Our starting design was a helical minibinder of 64 residues, with this sequence: MTPREFYERLRRMTIRELFELAEELRGDKEALLDIRAVIAGHASEQPSPEAAWLYLRHFDWRFN

Its target was an EF-hand domain-containing protein from Eurotatoria, possibly just one domain of it: MADLPSDKVDEAKQVFEVFDKKYEGKVDAFYIGDMLRSLGLYATQAECEKRGQTKKIGEKSIKVEEFLPIYSEFYKMPPKNFGTYEDFMEGLKLFDKESNGLMSLAELTQVLVAMAEKLDPQAVEEILRSTNTKDDAEGMFNYDVFVRALLQGPFPNEST

The binder sat on the target with its first, third and fourth helices. The first lay along target residues E17, V18, K21 and Y23. The third set L33 and A37 against the target's V15 and its neighbors, while binder R36 hydrogen-bonded to the target's backbone and Y42. The fourth reached a largely hydrophobic surface that included target F88, L119 and L150. All structures and binding effects here were model predictions, and experiments might show something different.

We begin with Y7R, in the first helix. Predicted affinity improved greatly over the starting design. The tyrosine had hydrogen-bonded to target E17 and packed against it and V18. Arginine kept the V18 contact and formed a salt bridge with E17, and that charge pairing probably outweighed the loss of binder R4's backbone hydrogen bond to target Y23 and binder L56's contact with target Y42. This design became the incumbent, the best so far and the base for further mutations.

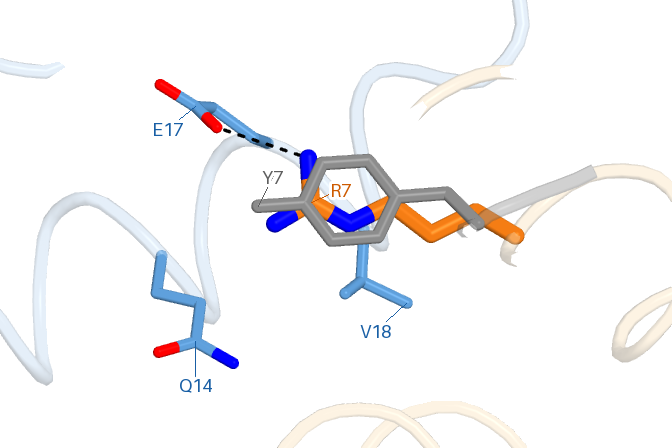
Y7R beside target Q14, E17 and V18, with the old side chain in gray, the new one in orange and target residues in blue. Here and below, any dashes link polar atoms that lie close in one sampled model; some don't hold up in repeat predictions, and the text doesn't count them.

With P47F, in the third helix, recognition of the target was predicted to improve. Proline had made no lasting contact, whereas phenylalanine rested against target A116, K118 and L119. The added nonpolar contact may have helped, but the pose also shifted and binder S44 left target Y31, so the ring need not have been the whole explanation. P47F joined Y7R in the incumbent.

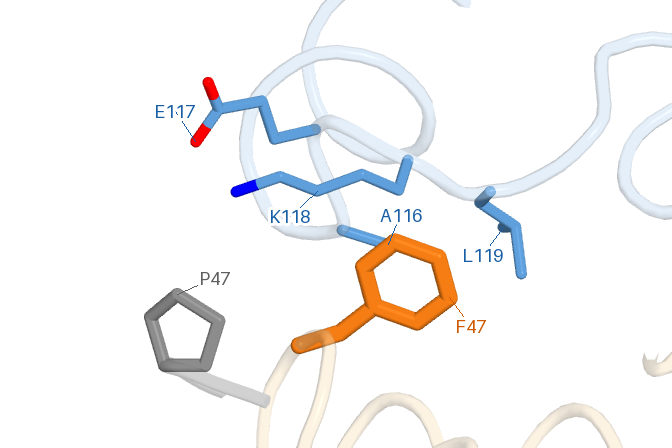
P47F near target A116, E117, K118 and L119, with the old binder laid onto the new pose.

For modelled binding, Y55L in the fourth helix was highly detrimental. Tyrosine had packed against target L119 and A123; leucine only grazed L119, and binder R57 lost its packing on target L151. Leucine is hydrophobic too, but apparently lacked the reach and broad face of the ring. Y55 stayed.

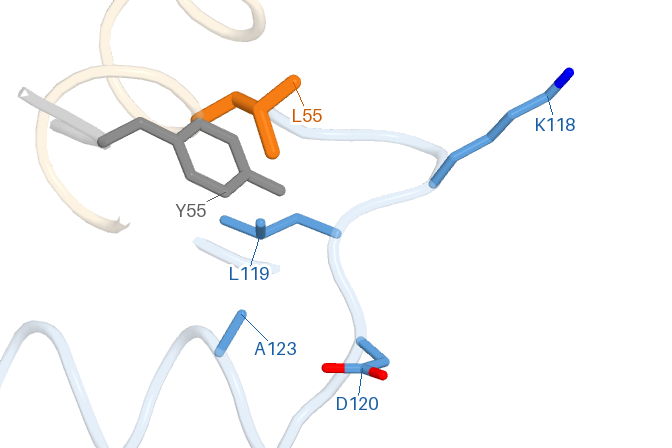
Y55L with target K118, L119, D120 and A123.

The charge reversal R11E, in the first helix, roughly retained the incumbent's predicted affinity. Arginine had hydrogen-bonded to the target's V18 backbone and Y23, and lain against K21. Glutamate traded those hydrogen bonds for a salt bridge with K21. The binder's fourth helix meanwhile gained hydrophobic contacts, but its R57 let go of target L151. The exchanges seemed to balance, and the incumbent stood.

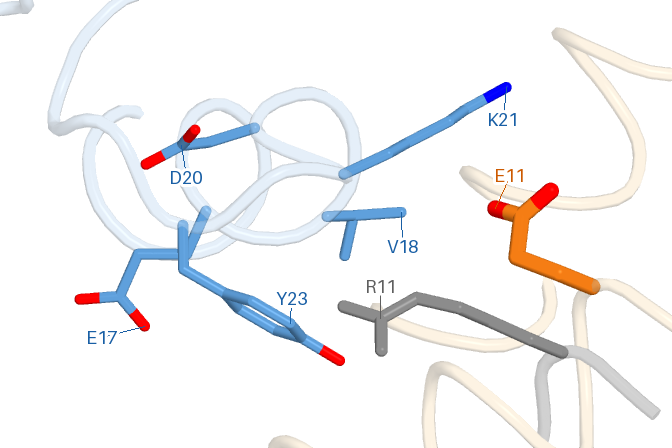
R11E among target E17, V18, D20, K21 and Y23.

Should R57N/R62Q be made in the fourth helix, the prediction went, recognition would continue about unaltered. R57 had packed on target L151 and hydrogen-bonded to its backbone, while asparagine merely brushed target Y42. R62 had hardly reached target E126, and glutamine found no regular partner. Neither arginine appeared essential, and the pair was not adopted.

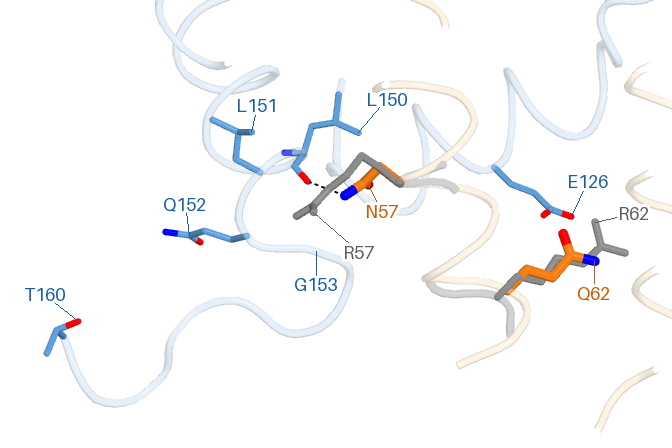
R57N/R62Q with target E126, L150, L151 and G153.

R11S was essentially neutral for computed binding. The short serine kept none of arginine's contacts with target V18, K21 and Y23, and made no stable ones of its own. That suggested the hydrogen bonds from position 11 were worth little, perhaps because water could satisfy the same groups. The incumbent kept R11.

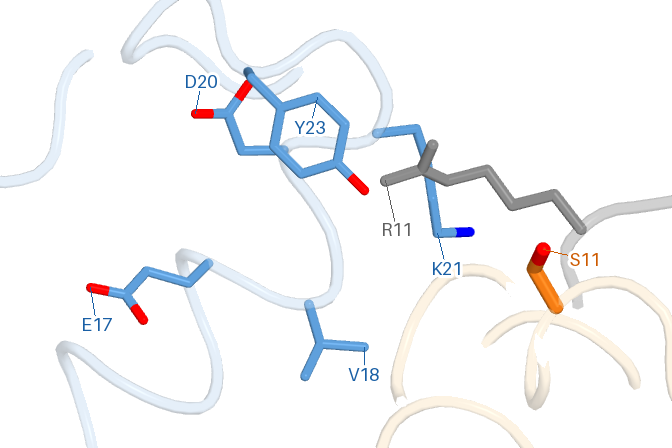
R11S alongside target V18, K21 and Y23.

After S44G, in the third helix, predicted affinity stood about where it had. Serine's hydroxyl had hydrogen-bonded to target D34, which glycine could only skim. Binder R57 also came away from target L151, and binder W61 from target P154. These contacts were apparently dispensable, but with no gain the mutation was set aside.

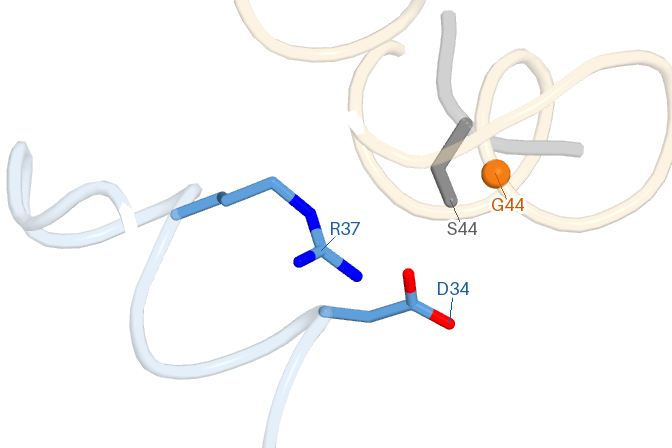
S44G next to target D34 and R37.

With A37V, also in the third helix, recognition was expected to deteriorate sharply. Alanine had nestled against target V15 and V18. Valine touched both and added F19, but binder R36 lost its hydrogen bond to the backbone of target R37, and binder R57 lost target L151. The branched side chain probably wedged the helix away from its seat, so an extra hydrophobic contact did not mean a better fit. A37 remained.

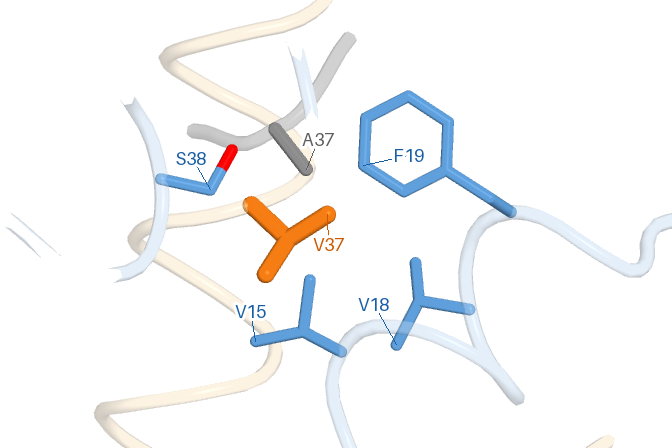
A37V against target V15, V18, F19 and S38.

A37H was strongly detrimental to predicted binding. Where alanine had fitted against target V15 and V18, histidine left the binder without a reliable pose, so there were no new contacts to interpret. A bulky, polar ring would plausibly be hard to house in so tight and nonpolar a spot. It was rejected.

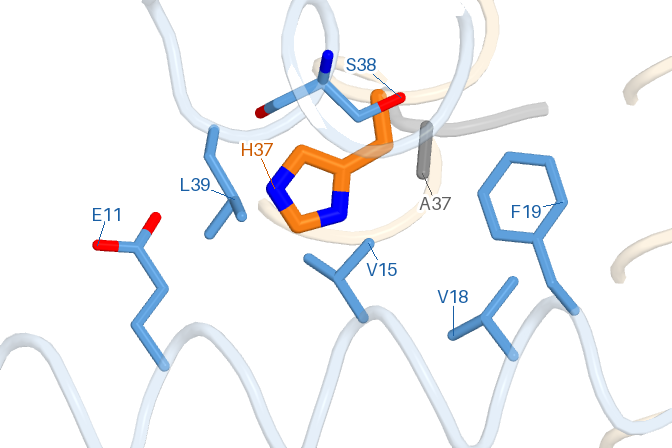
A37H with target V15, V18, F19, S38 and L39.

R11K left computed affinity close to the incumbent's. Lysine preserved the hydrogen bond to the target's V18 backbone and packed on V18, but gave up K21 and Y23; binder R57 picked up target Y42. Position 11 had now tolerated a negative, a small neutral and another positive side chain, and none displaced arginine.

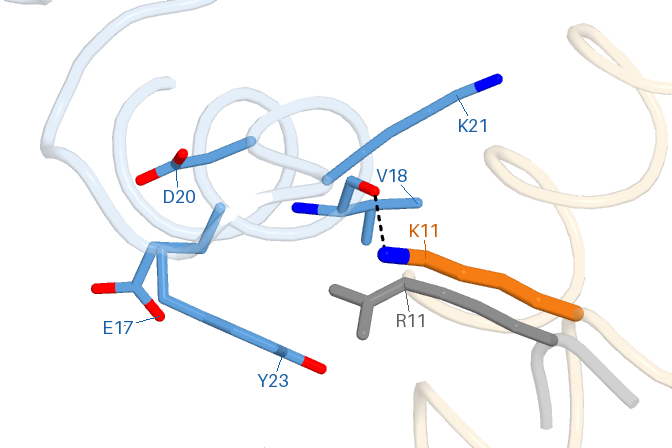
R11K near target V18, K21 and Y23.

Under E8R, in the first helix, recognition was predicted to carry on much as before. Glutamate had packed on target Y23 and hydrogen-bonded to it, whereas arginine scarcely met it. Binder R4 regained its backbone hydrogen bond to Y23, and binder W53 reached target L150, which may have compensated. The incumbent did not change.

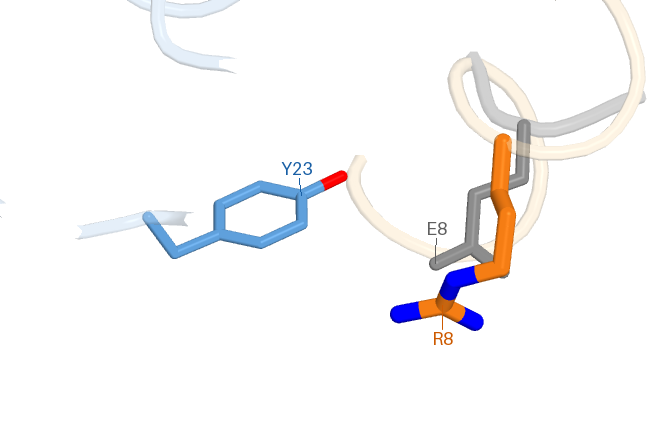
E8R beside target Y23.

For modelled binding, Q46W in the third helix was about neutral. Glutamine had only glanced off target K118, and tryptophan settled on nothing, although binder W53 again gained target L150. A large ring presumably offers little without a surface to lie on. Q46 was kept.

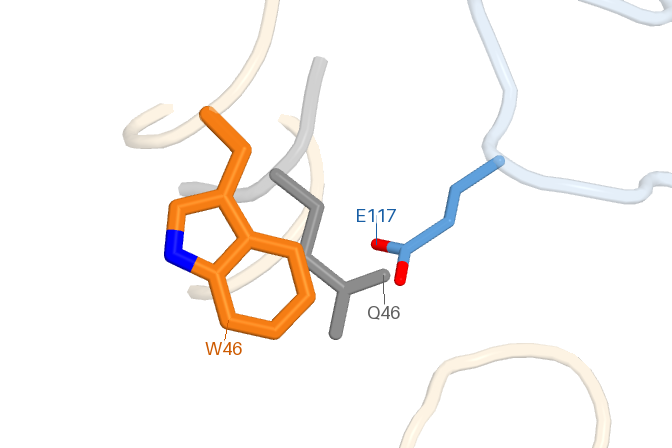
Q46W in the vicinity of target E117.

R4L, in the first helix, more or less retained predicted affinity. Both side chains packed against target Y23, suggesting that this contact needed some hydrocarbon but no charge. The pose shifted and binder D34 gained packing on target Q14, without any clear benefit. The mutation was not carried forward.

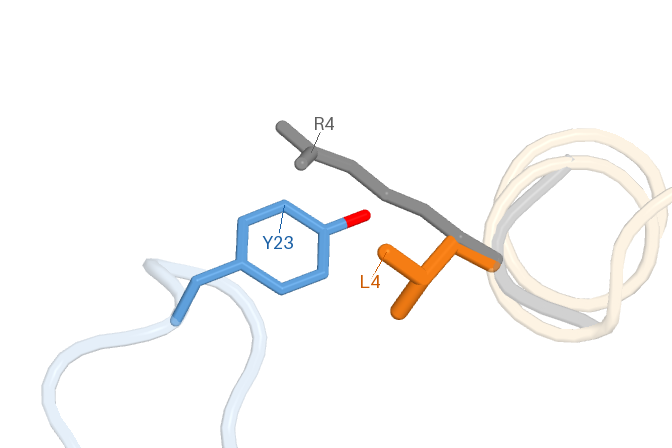
R4L beside target Y23, with the old binder laid onto the new pose.

Should P49G/R57M be made, both in the fourth helix, recognition was expected to deteriorate. Proline and glycine alike made only marginal contact with target R37. Methionine exchanged arginine's hold on target L151 for packing on F88, and the pose moved. Losing L151 had been tolerated before, so glycine's flexibility or methionine's new placement seemed likelier causes, but this trial could not separate them. Both were dropped.

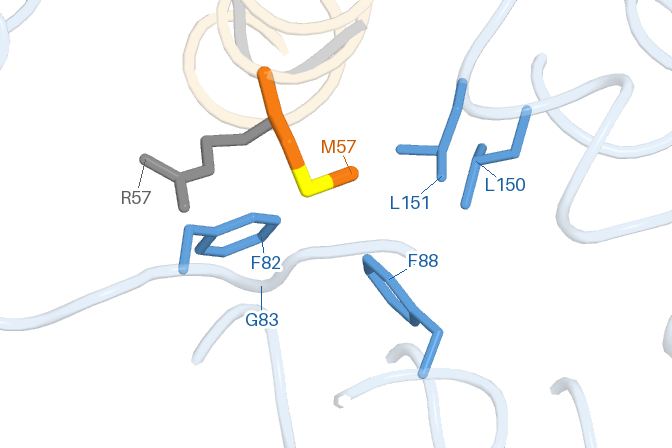
R57M with target F88, L150 and L151, the old binder laid onto the new pose.

A37R/E45D, in the third helix, was very detrimental to computed binding. Alanine had packed on target V15 and V18, glutamate had only just reached target K21, and with both replaced no dependable pose emerged. Given valine and histidine at position 37, the long, charged arginine was the natural suspect, though E45D was never tested alone. The incumbent held.

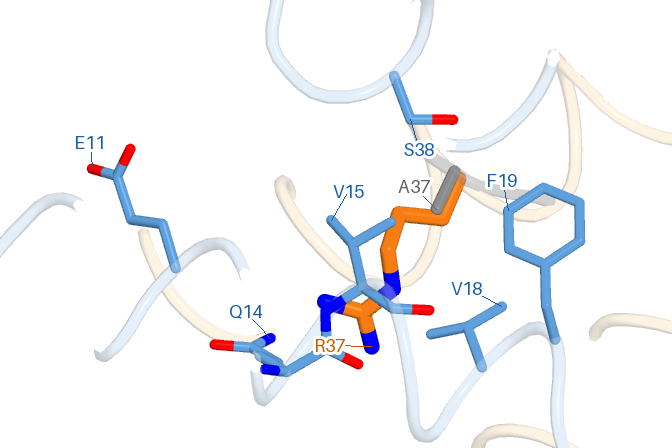
A37R among target Q14, V15, V18 and F19, with the variant laid onto the earlier design's pose.

With L33K, in the third helix, predicted affinity diminished relative to the incumbent. Leucine had covered target E11, Q14 and V15; lysine barely reached Q14 and made no salt bridge with E11. Binder R57 lost target L151, and gains by binder R4 and L54 did not make up the difference. The site seemed to need nonpolar packing more than an opposite charge, and L33 stayed.

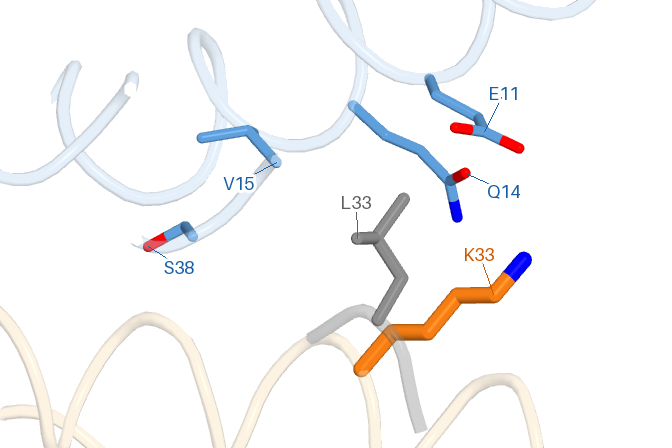
L33K facing target E11, Q14, V15 and S38.

Under F47K/W53D, in the third and fourth helices, recognition was predicted to improve. Phenylalanine's packing on target A116, K118 and L119 gave way to a faint contact between lysine and target E117. Tryptophan had lain against target R37, Y42 and L151, while aspartate kept only Y42, which binder R57 now touched too. These contacts did not explain the gain. Longer-range attraction, of lysine to E117 or aspartate to R37, might have contributed, but neither mutation could be credited alone. The pair entered the incumbent.

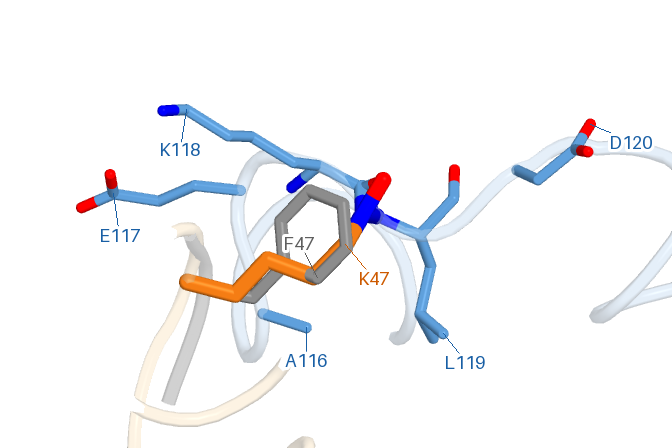
F47K near target A116, E117, K118 and L119.

For predicted binding, R7K/R36A, in the first and third helices, was severely detrimental. R7 had supplied the salt bridge to target E17 and packing on V18. R36 had hydrogen-bonded to the target's Y42 and to the backbone of its R37 and S38. The variant had no trustworthy pose. Alanine cannot reproduce that network, and lysine keeps arginine's charge without its geometry, so either change or both could have been responsible. Neither was kept.

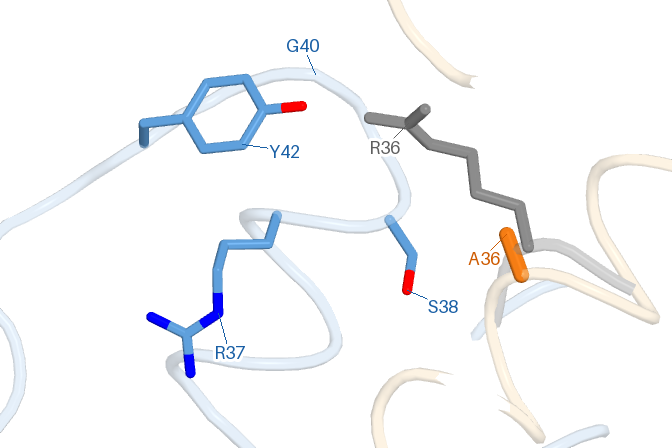
R36A with target R37, S38, G40 and Y42, the variant laid onto the earlier design's pose.

The best design overall was therefore the one reached with F47K/W53D. It differed from the start by Y7R/P47K/W53D, had a confidently modelled interface, and was predicted to bind far better. Its sequence was: MTPREFRERLRRMTIRELFELAEELRGDKEALLDIRAVIAGHASEQKSPEAADLYLRHFDWRFN

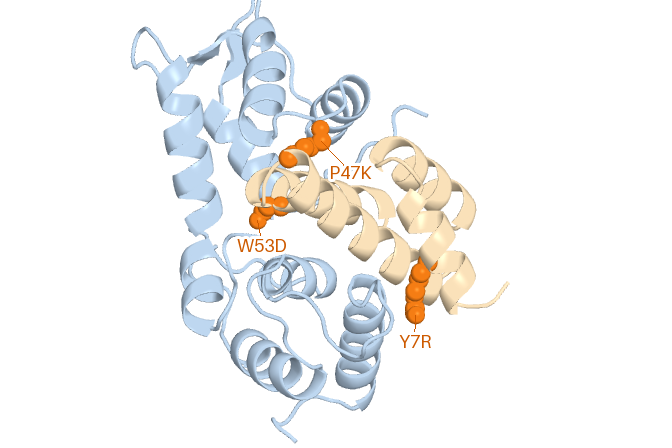
The whole final complex, with the target in pale blue, the binder in pale orange and side chains that differ from the start as orange spheres.

So what did this target want from a binder? The predictions favored arginine at binder position 7, paired with target E17 and resting on V18. They favored nonpolar leucine at 33, over target V15, and little alanine at 37, which in the best design fitted against target V18 and F19. Arginine at 36, bonded to the target's backbone and Y42, looked worth preserving, although it was never changed alone.

In the fourth helix, they preferred tyrosine to leucine at 55, even though that ring had no steady contact in the best design. Binder L54 lay on target F88 and L150, and binder W61 on target T131, L150, G153 and P154, but neither was tested. Lysine at 47 and aspartate at 53 were favored as a pair, while binder positions 4, 8, 11, 44 and 46 tolerated the changes tried without gaining from them.

The predictions argued against lysine at 33, a shorter aliphatic side chain at 55, and the combinations P49G/R57M and R7K/R36A. Most consistently, they argued against anything larger than alanine at 37.